# Sequence changes in a minibinder designed against a DUF4375 domain-containing protein

Target, a DUF4375 domain-containing protein: MTMAHEVLTVDDVLALVGELRPAANQLVRKSDVELGFVIYDAFSVRGLYDDYGSGNWGFSIALGGDAVVSTVLGRRLGIRGTRDEVRSALEAVDEYARLRLGPEYLAAHEAAYGS

Starting binder: MGIETLEGYLNFLAWAAEPENPVAKKLMKVVNRLFKKLRKEAPSELTFEQFIRYLKMMKEVVQEALEKGTEEAVKEFEKKLDKIVDEIIKELNQ

This is the structural model for those sequences.
């Protein structure tokens, strides 16, 4: 099908999160509209589908229960939660996590899973 | 990395167990209370080694309590986590 821009289901998003393994783990299907995972064994990430407008997938990183990384929320997904936009949002989450953790943590994580 | 990341991870484990797990909300309340104590009494930034070590200790205790799922497990969880928090506070203030 050439209609690759369809809005993803929660299971489609979880499949994309699965492509980030071993960085992403502890994948949780919370409902038809909500999911979660842990990235680099450090940050918990939650994804939420909002069908307001034409359907969006937004992601947040929980930091002590009161902090949200707004740069990867809704607006980067624009008005649609399509495969390309969700993939881009997940890449942004990954980039944020890498910047916060730093090279020493990332090397240790890679050693634990890459060998 | 800050202690807020540890709290977020522990809350995620309990959140993932809701609503089926009857003690998940109680565990989150304990986590939130003890992390308020930790933030009040210790610096917020952790070294890499500290973060990995503390996360491993706390994750094991939360997972054990979720597996048991009883009121007794919540009480044991609170005692164990409180002891871990006290040790962290002492270590970070040395």
């Amino acid at each position: 099908m050439t209609m690759a821009h369809e809005v993803l289901t929660v299971d489609d998003v979880l499949a994309l999160v699965g492509e980030l393994r071993p960085a992403a783990n502890q994948l949780v299907r919370k409902s038809d509209v909500e999911l979660g995972f842990v990235i680099y064994d450090a940050f918990s990430v939650r994804g939420l589908y909002d069908d307001y407008g034409s359907g969006n997938w937004g992601f947040s990183i929980a930091l002590g229960g009161d902090a949200v990384v707004s740069t990867v929320l809704g607006r980067r997904l624009g008005i649609r939660g399509t495969r390309d936009e969700v993939r881009s949002a997940l890449e942004a989450v990954d980039e944020y996590a890498r910047l916060r953790l730093g090279p020493e943590y990332l090397a240790a994580h890679e050693a634990a899973y890459g060998s | 990395m800050g202690i807020e990341t540890l709290e977020g991870y522990l809350n995620f484990l309990a959140w993932a167990a809701e609503p089926e797990n009857p003690v998940a909300k109680k565990l989150m309340k304990v986590v939130n209370r003890l992390f308020k104590k930790l933030r009040k009494e210790a610096p917020s930034e952790l070294t890499f080694e500290q973060f990995i070590r503390y996360l491993k200790m706390m994750k094991e205790v939360v997972q054990e309590a979720l597996e048991k799922g009883t009121e007794e497990a919540v009480k044991e969880f609170e005692k164990k986590l409180d002891k871990i928090v006290d040790e962290i506070i002492k270590e970070l203030n040395q």

All structures and binding outcomes described here are computational predictions, and none has been measured.

## p.Asn11Leu, p.Phe12Pro and p.Ala16Leu

This variant is predicted to bind far less tightly than the starting design, which remains the incumbent. All three positions lie in binder helix 1. Asn11 has no steady target contact, whereas Phe12 rests on target strand residues Val28, Gly36, Phe37, Val38 and Ser44, and Ala16 meets Val28. The variant cannot be placed reliably on the target. Proline removes the aromatic ring and disrupts helices, making it a likely cause, although the changes are not separated.

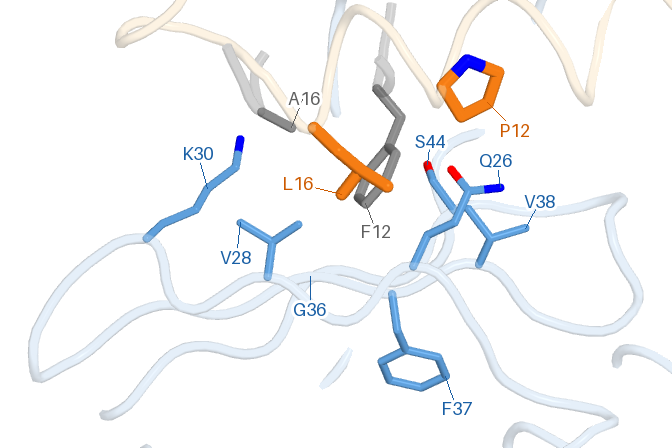
Changes p.Phe12Pro and p.Ala16Leu near target Val28, Phe37 and Val38, with old side chains in gray, new ones in orange and target residues in blue. Here and below, any dashes link polar atoms that lie close in one sampled model; a bond that most other predictions lack is treated as absent in the text.

## p.Gly2Lys, p.Tyr9Phe and p.Leu34Lys

With these changes, the complex is expected to be much less stable, and the incumbent stands. Binder Tyr9, in helix 1, hydrogen-bonds to target Gln26 and lies against Val38 and Asp41. Binder Gly2 (loop) and Leu34 (helix 2) make no consistent target contact. No dependable binding mode emerges. Phenylalanine lacks the tyrosine hydroxyl, and a charge at position 34 could disturb the binder's fold, but neither explanation is isolated.

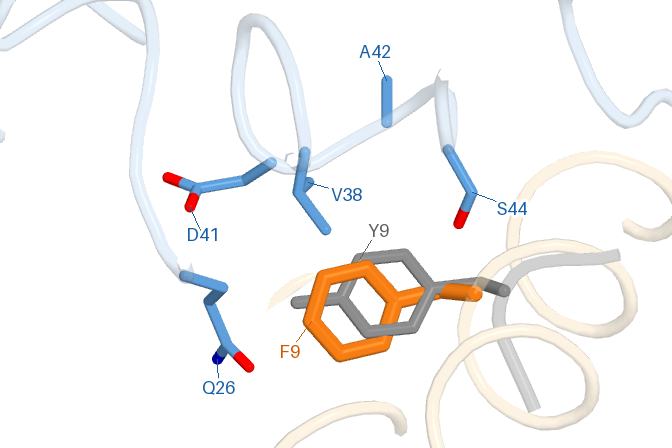
Change p.Tyr9Phe beside target Gln26, Val38 and Asp41.

## p.Phe12Val

The predicted annotation for p.Phe12Val is strongly affinity-reducing, and the change is discarded. The broad contact of binder Phe12 with the target strands gives way to an uncertain pose. Valine is also hydrophobic, but it is short, branched near the backbone and less suited to a helix. The site probably requires the reach and flat face of the ring.

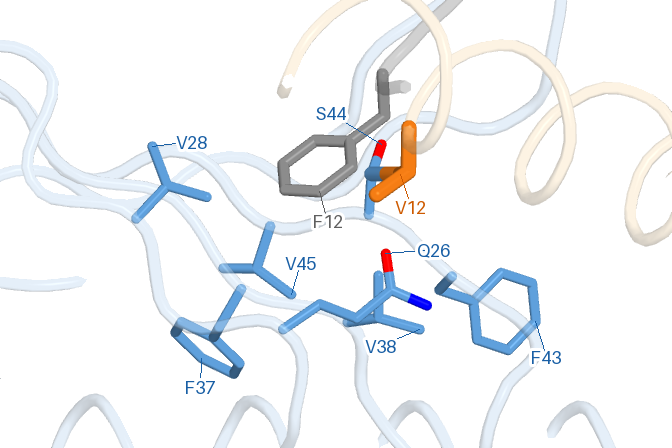
Change p.Phe12Val with target Val28, Phe37, Val38 and Ser44.

## p.Trp15Glu

Relative to the incumbent, p.Trp15Glu greatly weakens the modelled association and is not retained. Binder Trp15, in helix 1, lies against target Lys30, Glu34, Gly36 and Arg46 and forms a backbone hydrogen bond with Lys30. Glutamate could in principle pair with the basic residues, yet the variant finds no reliable placement. The indole probably matters because it covers the small Gly36 and the aliphatic stems of its charged neighbours.

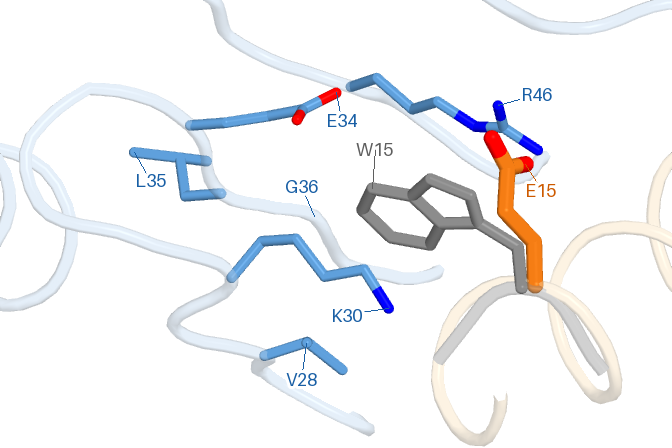
Change p.Trp15Glu, overlaid on the incumbent's pose, with target Lys30, Glu34, Gly36 and Arg46.

## p.Phe48Tyr

The p.Phe48Tyr variant is predicted to bind more tightly and becomes the incumbent. In binder helix 3, Phe48 touches target helix residues Tyr105 and Ala108, while Tyr48 contacts only Tyr105 in this model. The change preserves the ring and adds a hydroxyl, which may suit a partly exposed site. No new hydrogen bond appears, however, and the contacts do not explain the gain.

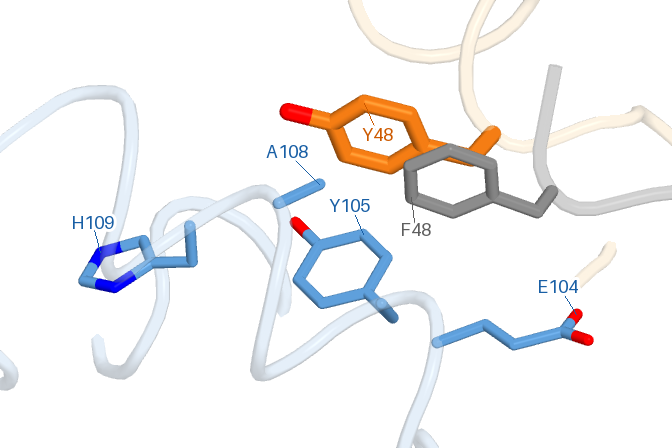
Change p.Phe48Tyr beside target Tyr105, Ala108 and His109.

## p.Thr5Ser

Assuming the binder acquires p.Thr5Ser, the complex is expected to be about as stable as before, so the incumbent is kept. Binder Thr5, in helix 1, sits against target Ala42 and Phe43, whereas Ser5 hydrogen-bonds to the Ala42 backbone. Elsewhere, binder Met1 exchanges target Leu101 for Ala42, and binder Tyr9 and Tyr48 gain packing with Gln26 and His109, respectively. The new interactions may offset the loss of the threonine methyl group.

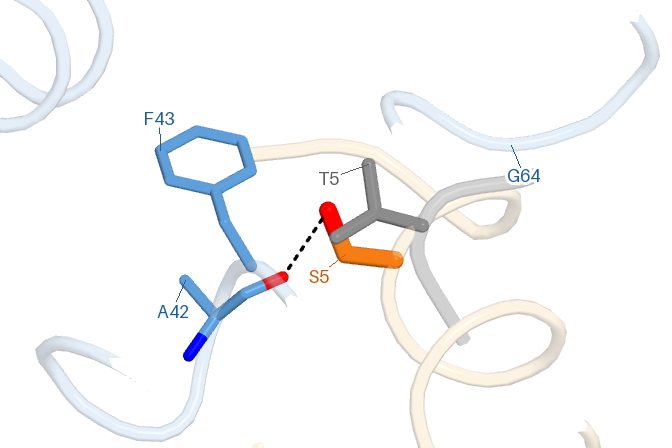
Change p.Thr5Ser with target Ala42, Phe43 and Gly64.

## p.Met1Phe, p.Glu4Gln and p.Leu13His

This combination is predicted to be strongly affinity-reducing and is dropped. The binder's terminal Met1 contacts target Leu101 and Tyr105. In helix 1, Glu4 meets target Gly64 and Leu13 grazes Gln26. The variant has no trustworthy pose. A rigid ring might crowd position 1, or a polar histidine might unsettle helix packing, but these possibilities cannot be distinguished from the loss of charge at position 4.

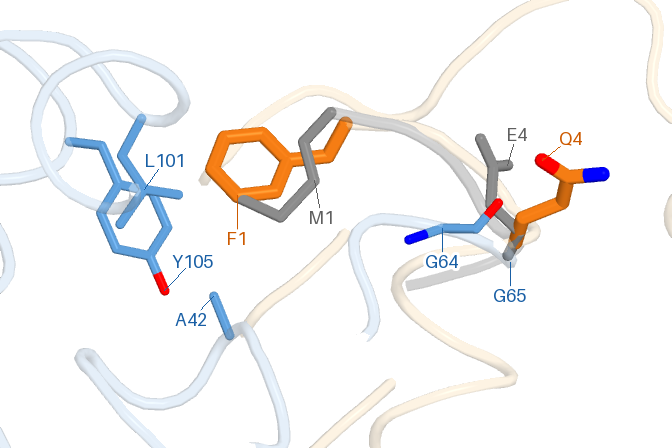
Changes p.Met1Phe and p.Glu4Gln, overlaid on the incumbent's pose, with target Gly64, Leu101 and Tyr105.

## p.Trp15Lys

Compared with the incumbent, p.Trp15Lys sharply weakens the predicted association and is set aside. Where binder Trp15 covers target Lys30, Glu34, Gly36 and Arg46, lysine yields no well-defined complex. Since either charge fares poorly here, loss of the large aromatic surface is a better explanation than charge repulsion alone.

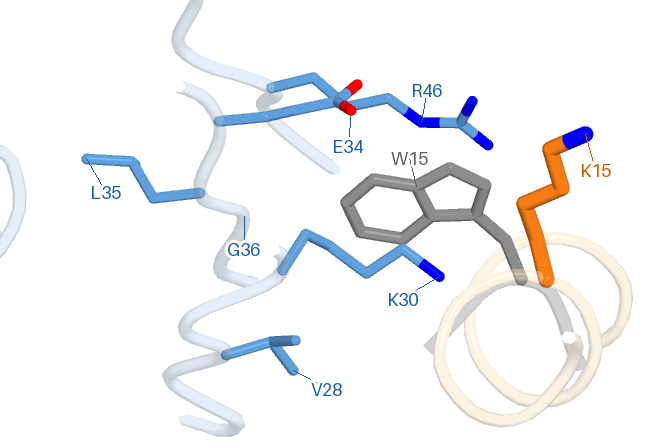
Change p.Trp15Lys, overlaid on the incumbent's pose, with target Lys30, Glu34, Gly36 and Arg46.

## p.Phe12Ile, p.Ala16Pro and p.Tyr48Leu

This variant is computed to bind far less tightly than the incumbent, which is retained. It replaces binder Phe12 on the target strands, Ala16 against Val28 and Tyr48 against Tyr105, and its position on the target is unresolved. Two aromatic rings are lost and a proline enters helix 1. The outcome agrees with that of p.Phe12Val but cannot be assigned to one change.

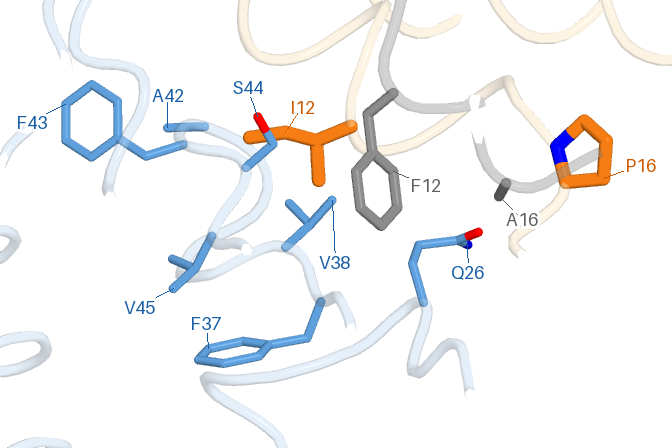
Changes p.Phe12Ile and p.Ala16Pro, overlaid on the incumbent's pose, with target Phe37, Val38 and Ser44.

## p.Phe51His

With p.Phe51His, the complex is expected to be more stable, and this variant becomes the incumbent. Binder Phe51, in helix 3, lies against target Ala42 and Tyr105. His51 keeps the Tyr105 contact and trades Ala42 for a hydrogen bond to the backbone of loop residue Asp41. Binder Tyr48 also reaches target His109, and Ile52 reaches Asp41. Histidine appears to suit this site because it can both pack as a ring and satisfy a polar backbone group.

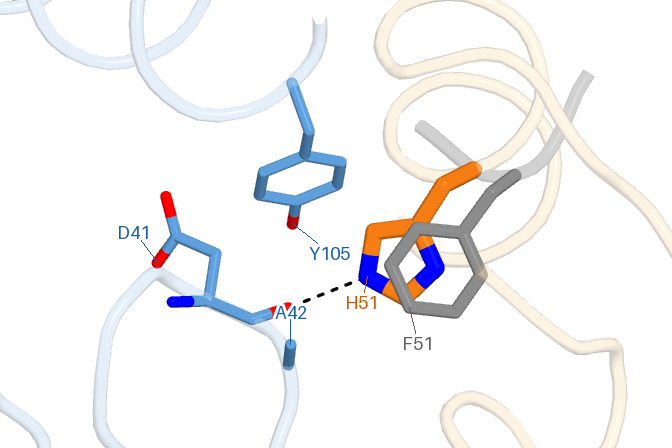
Change p.Phe51His with target Asp41, Ala42 and Tyr105.

## p.Leu55Met

The computed annotation for p.Leu55Met is essentially affinity-neutral, leaving the incumbent unchanged. Binder Leu55, in helix 3, only brushes target Asp41, while the longer Met55 rests against it. Binder Tyr9 meanwhile loses its Asp41 contact and gains a hydrogen bond to target Gln26. Contacts thus seem to be redistributed without net benefit.

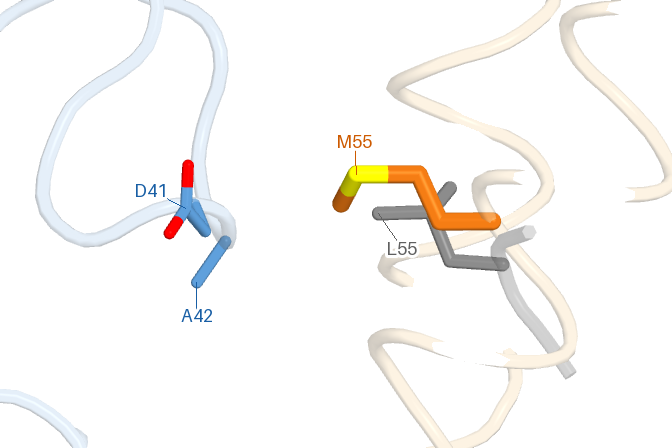
Change p.Leu55Met beside target Asp41 and Ala42.

## p.Met1Val, p.Thr5Ser and p.Asn11Leu

Together, these changes strengthen the predicted association, and all three pass into the new incumbent. Binder Val1 preserves the contacts of Met1 with target Leu101 and Tyr105. Ser5 stays against target Ala42 but loses Phe43. Leu11 reaches target loop residue Gly65, where Asn11 has no stable contact. Leucine adds nonpolar surface and favors helix formation, so it is a plausible contributor. Although p.Thr5Ser alone is about neutral on an earlier background, no single change can be credited.

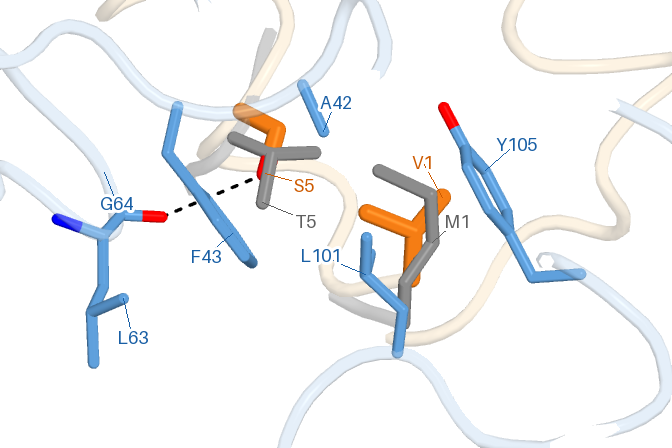
Changes p.Met1Val and p.Thr5Ser with target Ala42, Phe43, Leu101 and Tyr105.

## p.Ser5Gly

The p.Ser5Gly variant is predicted to bind less tightly than the incumbent and is not adopted. The packing of binder Ser5 on target Ala42 dwindles to a marginal contact. Binder Glu4 gains a contact with target Leu63 and a salt bridge with Arg100, apparently without compensating. Serine and threonine both serve here, suggesting that a small side chain is needed to meet Ala42 or to steady a helix that glycine would loosen.

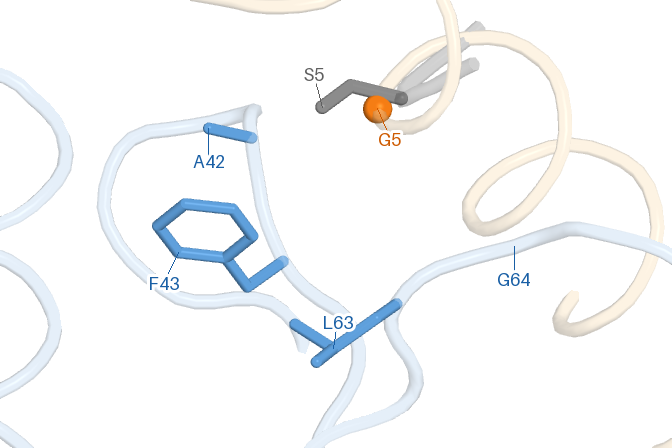
Change p.Ser5Gly with target Ala42, Phe43, Leu63 and Gly64.

## p.Pro19Asp

If the binder acquires p.Pro19Asp, the modelled complex is about as stable as before, and the incumbent stays. Pro19, in the loop after binder helix 1, scarcely reaches target Lys30, whereas Asp19 forms a salt bridge with it. However, binder Glu18 loses its backbone hydrogen bond with Lys30, and Glu7 loses contact with target Gly65. These losses may cancel the benefit of the ion pair.

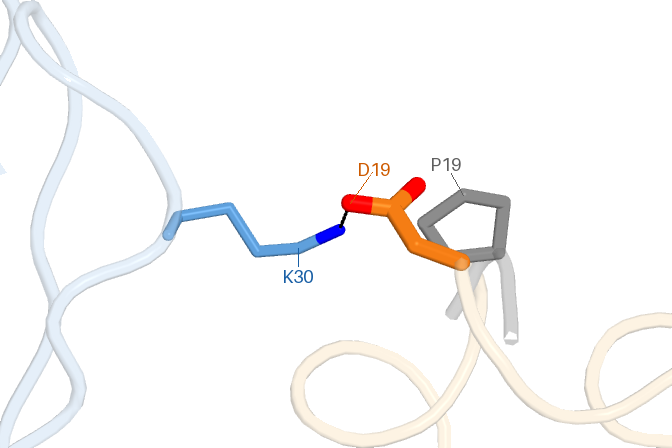
Change p.Pro19Asp beside target Lys30.

## p.Pro19Asp, p.Arg39Lys and p.Ser44Ile

This set is predicted to be roughly affinity-neutral and is not carried forward. Binder Asp19 again pairs with target Lys30 as the Glu18 hydrogen bond disappears. In binder helix 2, Arg39 forms a salt bridge with target Asp66 that Lys39 does not maintain. Binder loop position 44 has no steady contact as serine or isoleucine, and Tyr9 loses its packing on target Gln26. The result suggests that the Asp66 salt bridge contributes little.

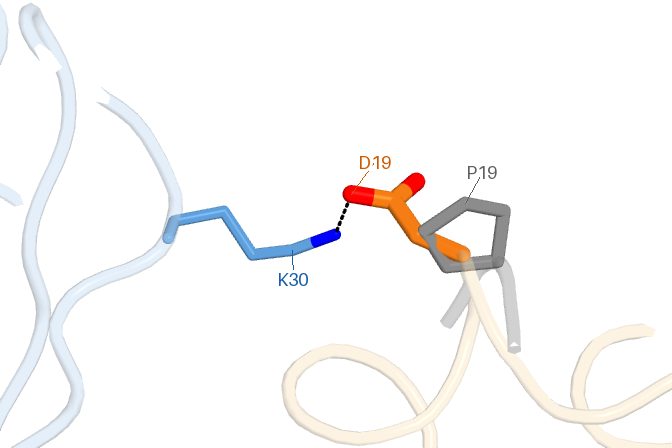
Change p.Pro19Asp, from the three-change variant, beside target Lys30.

## p.Phe12Leu, p.Leu13Met and p.Tyr48Asn

Relative to the incumbent, these changes greatly weaken the computed association, and none is kept. Binder Leu12 retains only target Phe37 from the broad Phe12 footprint. Asn48 keeps target Tyr105 but loses Ala108, His109 and Ala112, while Met13, like Leu13, just skims Gln26. Binder Glu7 and Ile52 also lose contacts. A new backbone hydrogen bond from binder Gly8 to target Ser44, and added packing by Trp15 and Leu55, do not make up the difference. Loss of the two rings is the likely cause, though their shares are unknown.

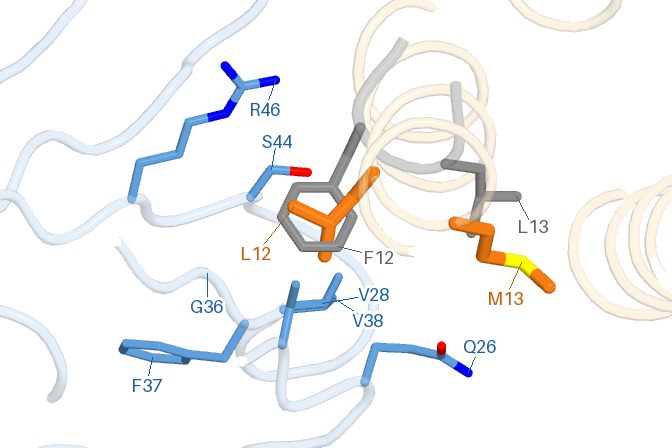
Changes p.Phe12Leu and p.Leu13Met with target Gln26, Val28, Phe37 and Val38.

## Final design

The best design overall carries p.Met1Val, p.Thr5Ser, p.Asn11Leu, p.Phe48Tyr and p.Phe51His. It has a confidently modelled interface and is predicted to bind far more tightly than the starting binder.

Final binder: VGIESLEGYLLFLAWAAEPENPVAKKLMKVVNRLFKKLRKEAPSELTYEQHIRYLKMMKEVVQEALEKGTEEAVKEFEKKLDKIVDEIIKELNQ

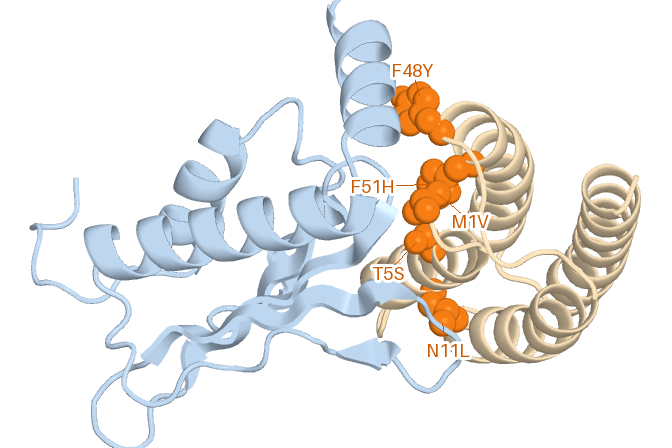
The whole final complex, with the target in pale blue, the binder in pale orange and side chains that differ from the start as orange spheres.

## What the predictions favor at this target

The predictions favor large aromatic side chains on binder helix 1, laid across the target strands: Phe12 over Val28, Gly36, Phe37, Val38 and Ser44, and Trp15 among Lys30, Glu34, Gly36 and Arg46. Every variant replacing either residue fares far worse. Binder Tyr9 and Ala16 flank this patch, although neither is tested alone.

On helix 3, they favor rings with a polar group: Tyr48 against the target helix bearing Tyr105, and His51 between Tyr105 and the Asp41 backbone. Position 5 accepts serine or threonine against target Ala42. Nonpolar Val1, beside target Leu101 and Tyr105, and Leu11, beside Gly65, are supported only as part of a combination.

Changes to avoid are smaller aliphatic residues at position 12, charges at 15, glycine at 5 and probably proline within helix 1. An added salt bridge to target Lys30, or closer packing on Asp41 from position 55, brings no clear predicted gain.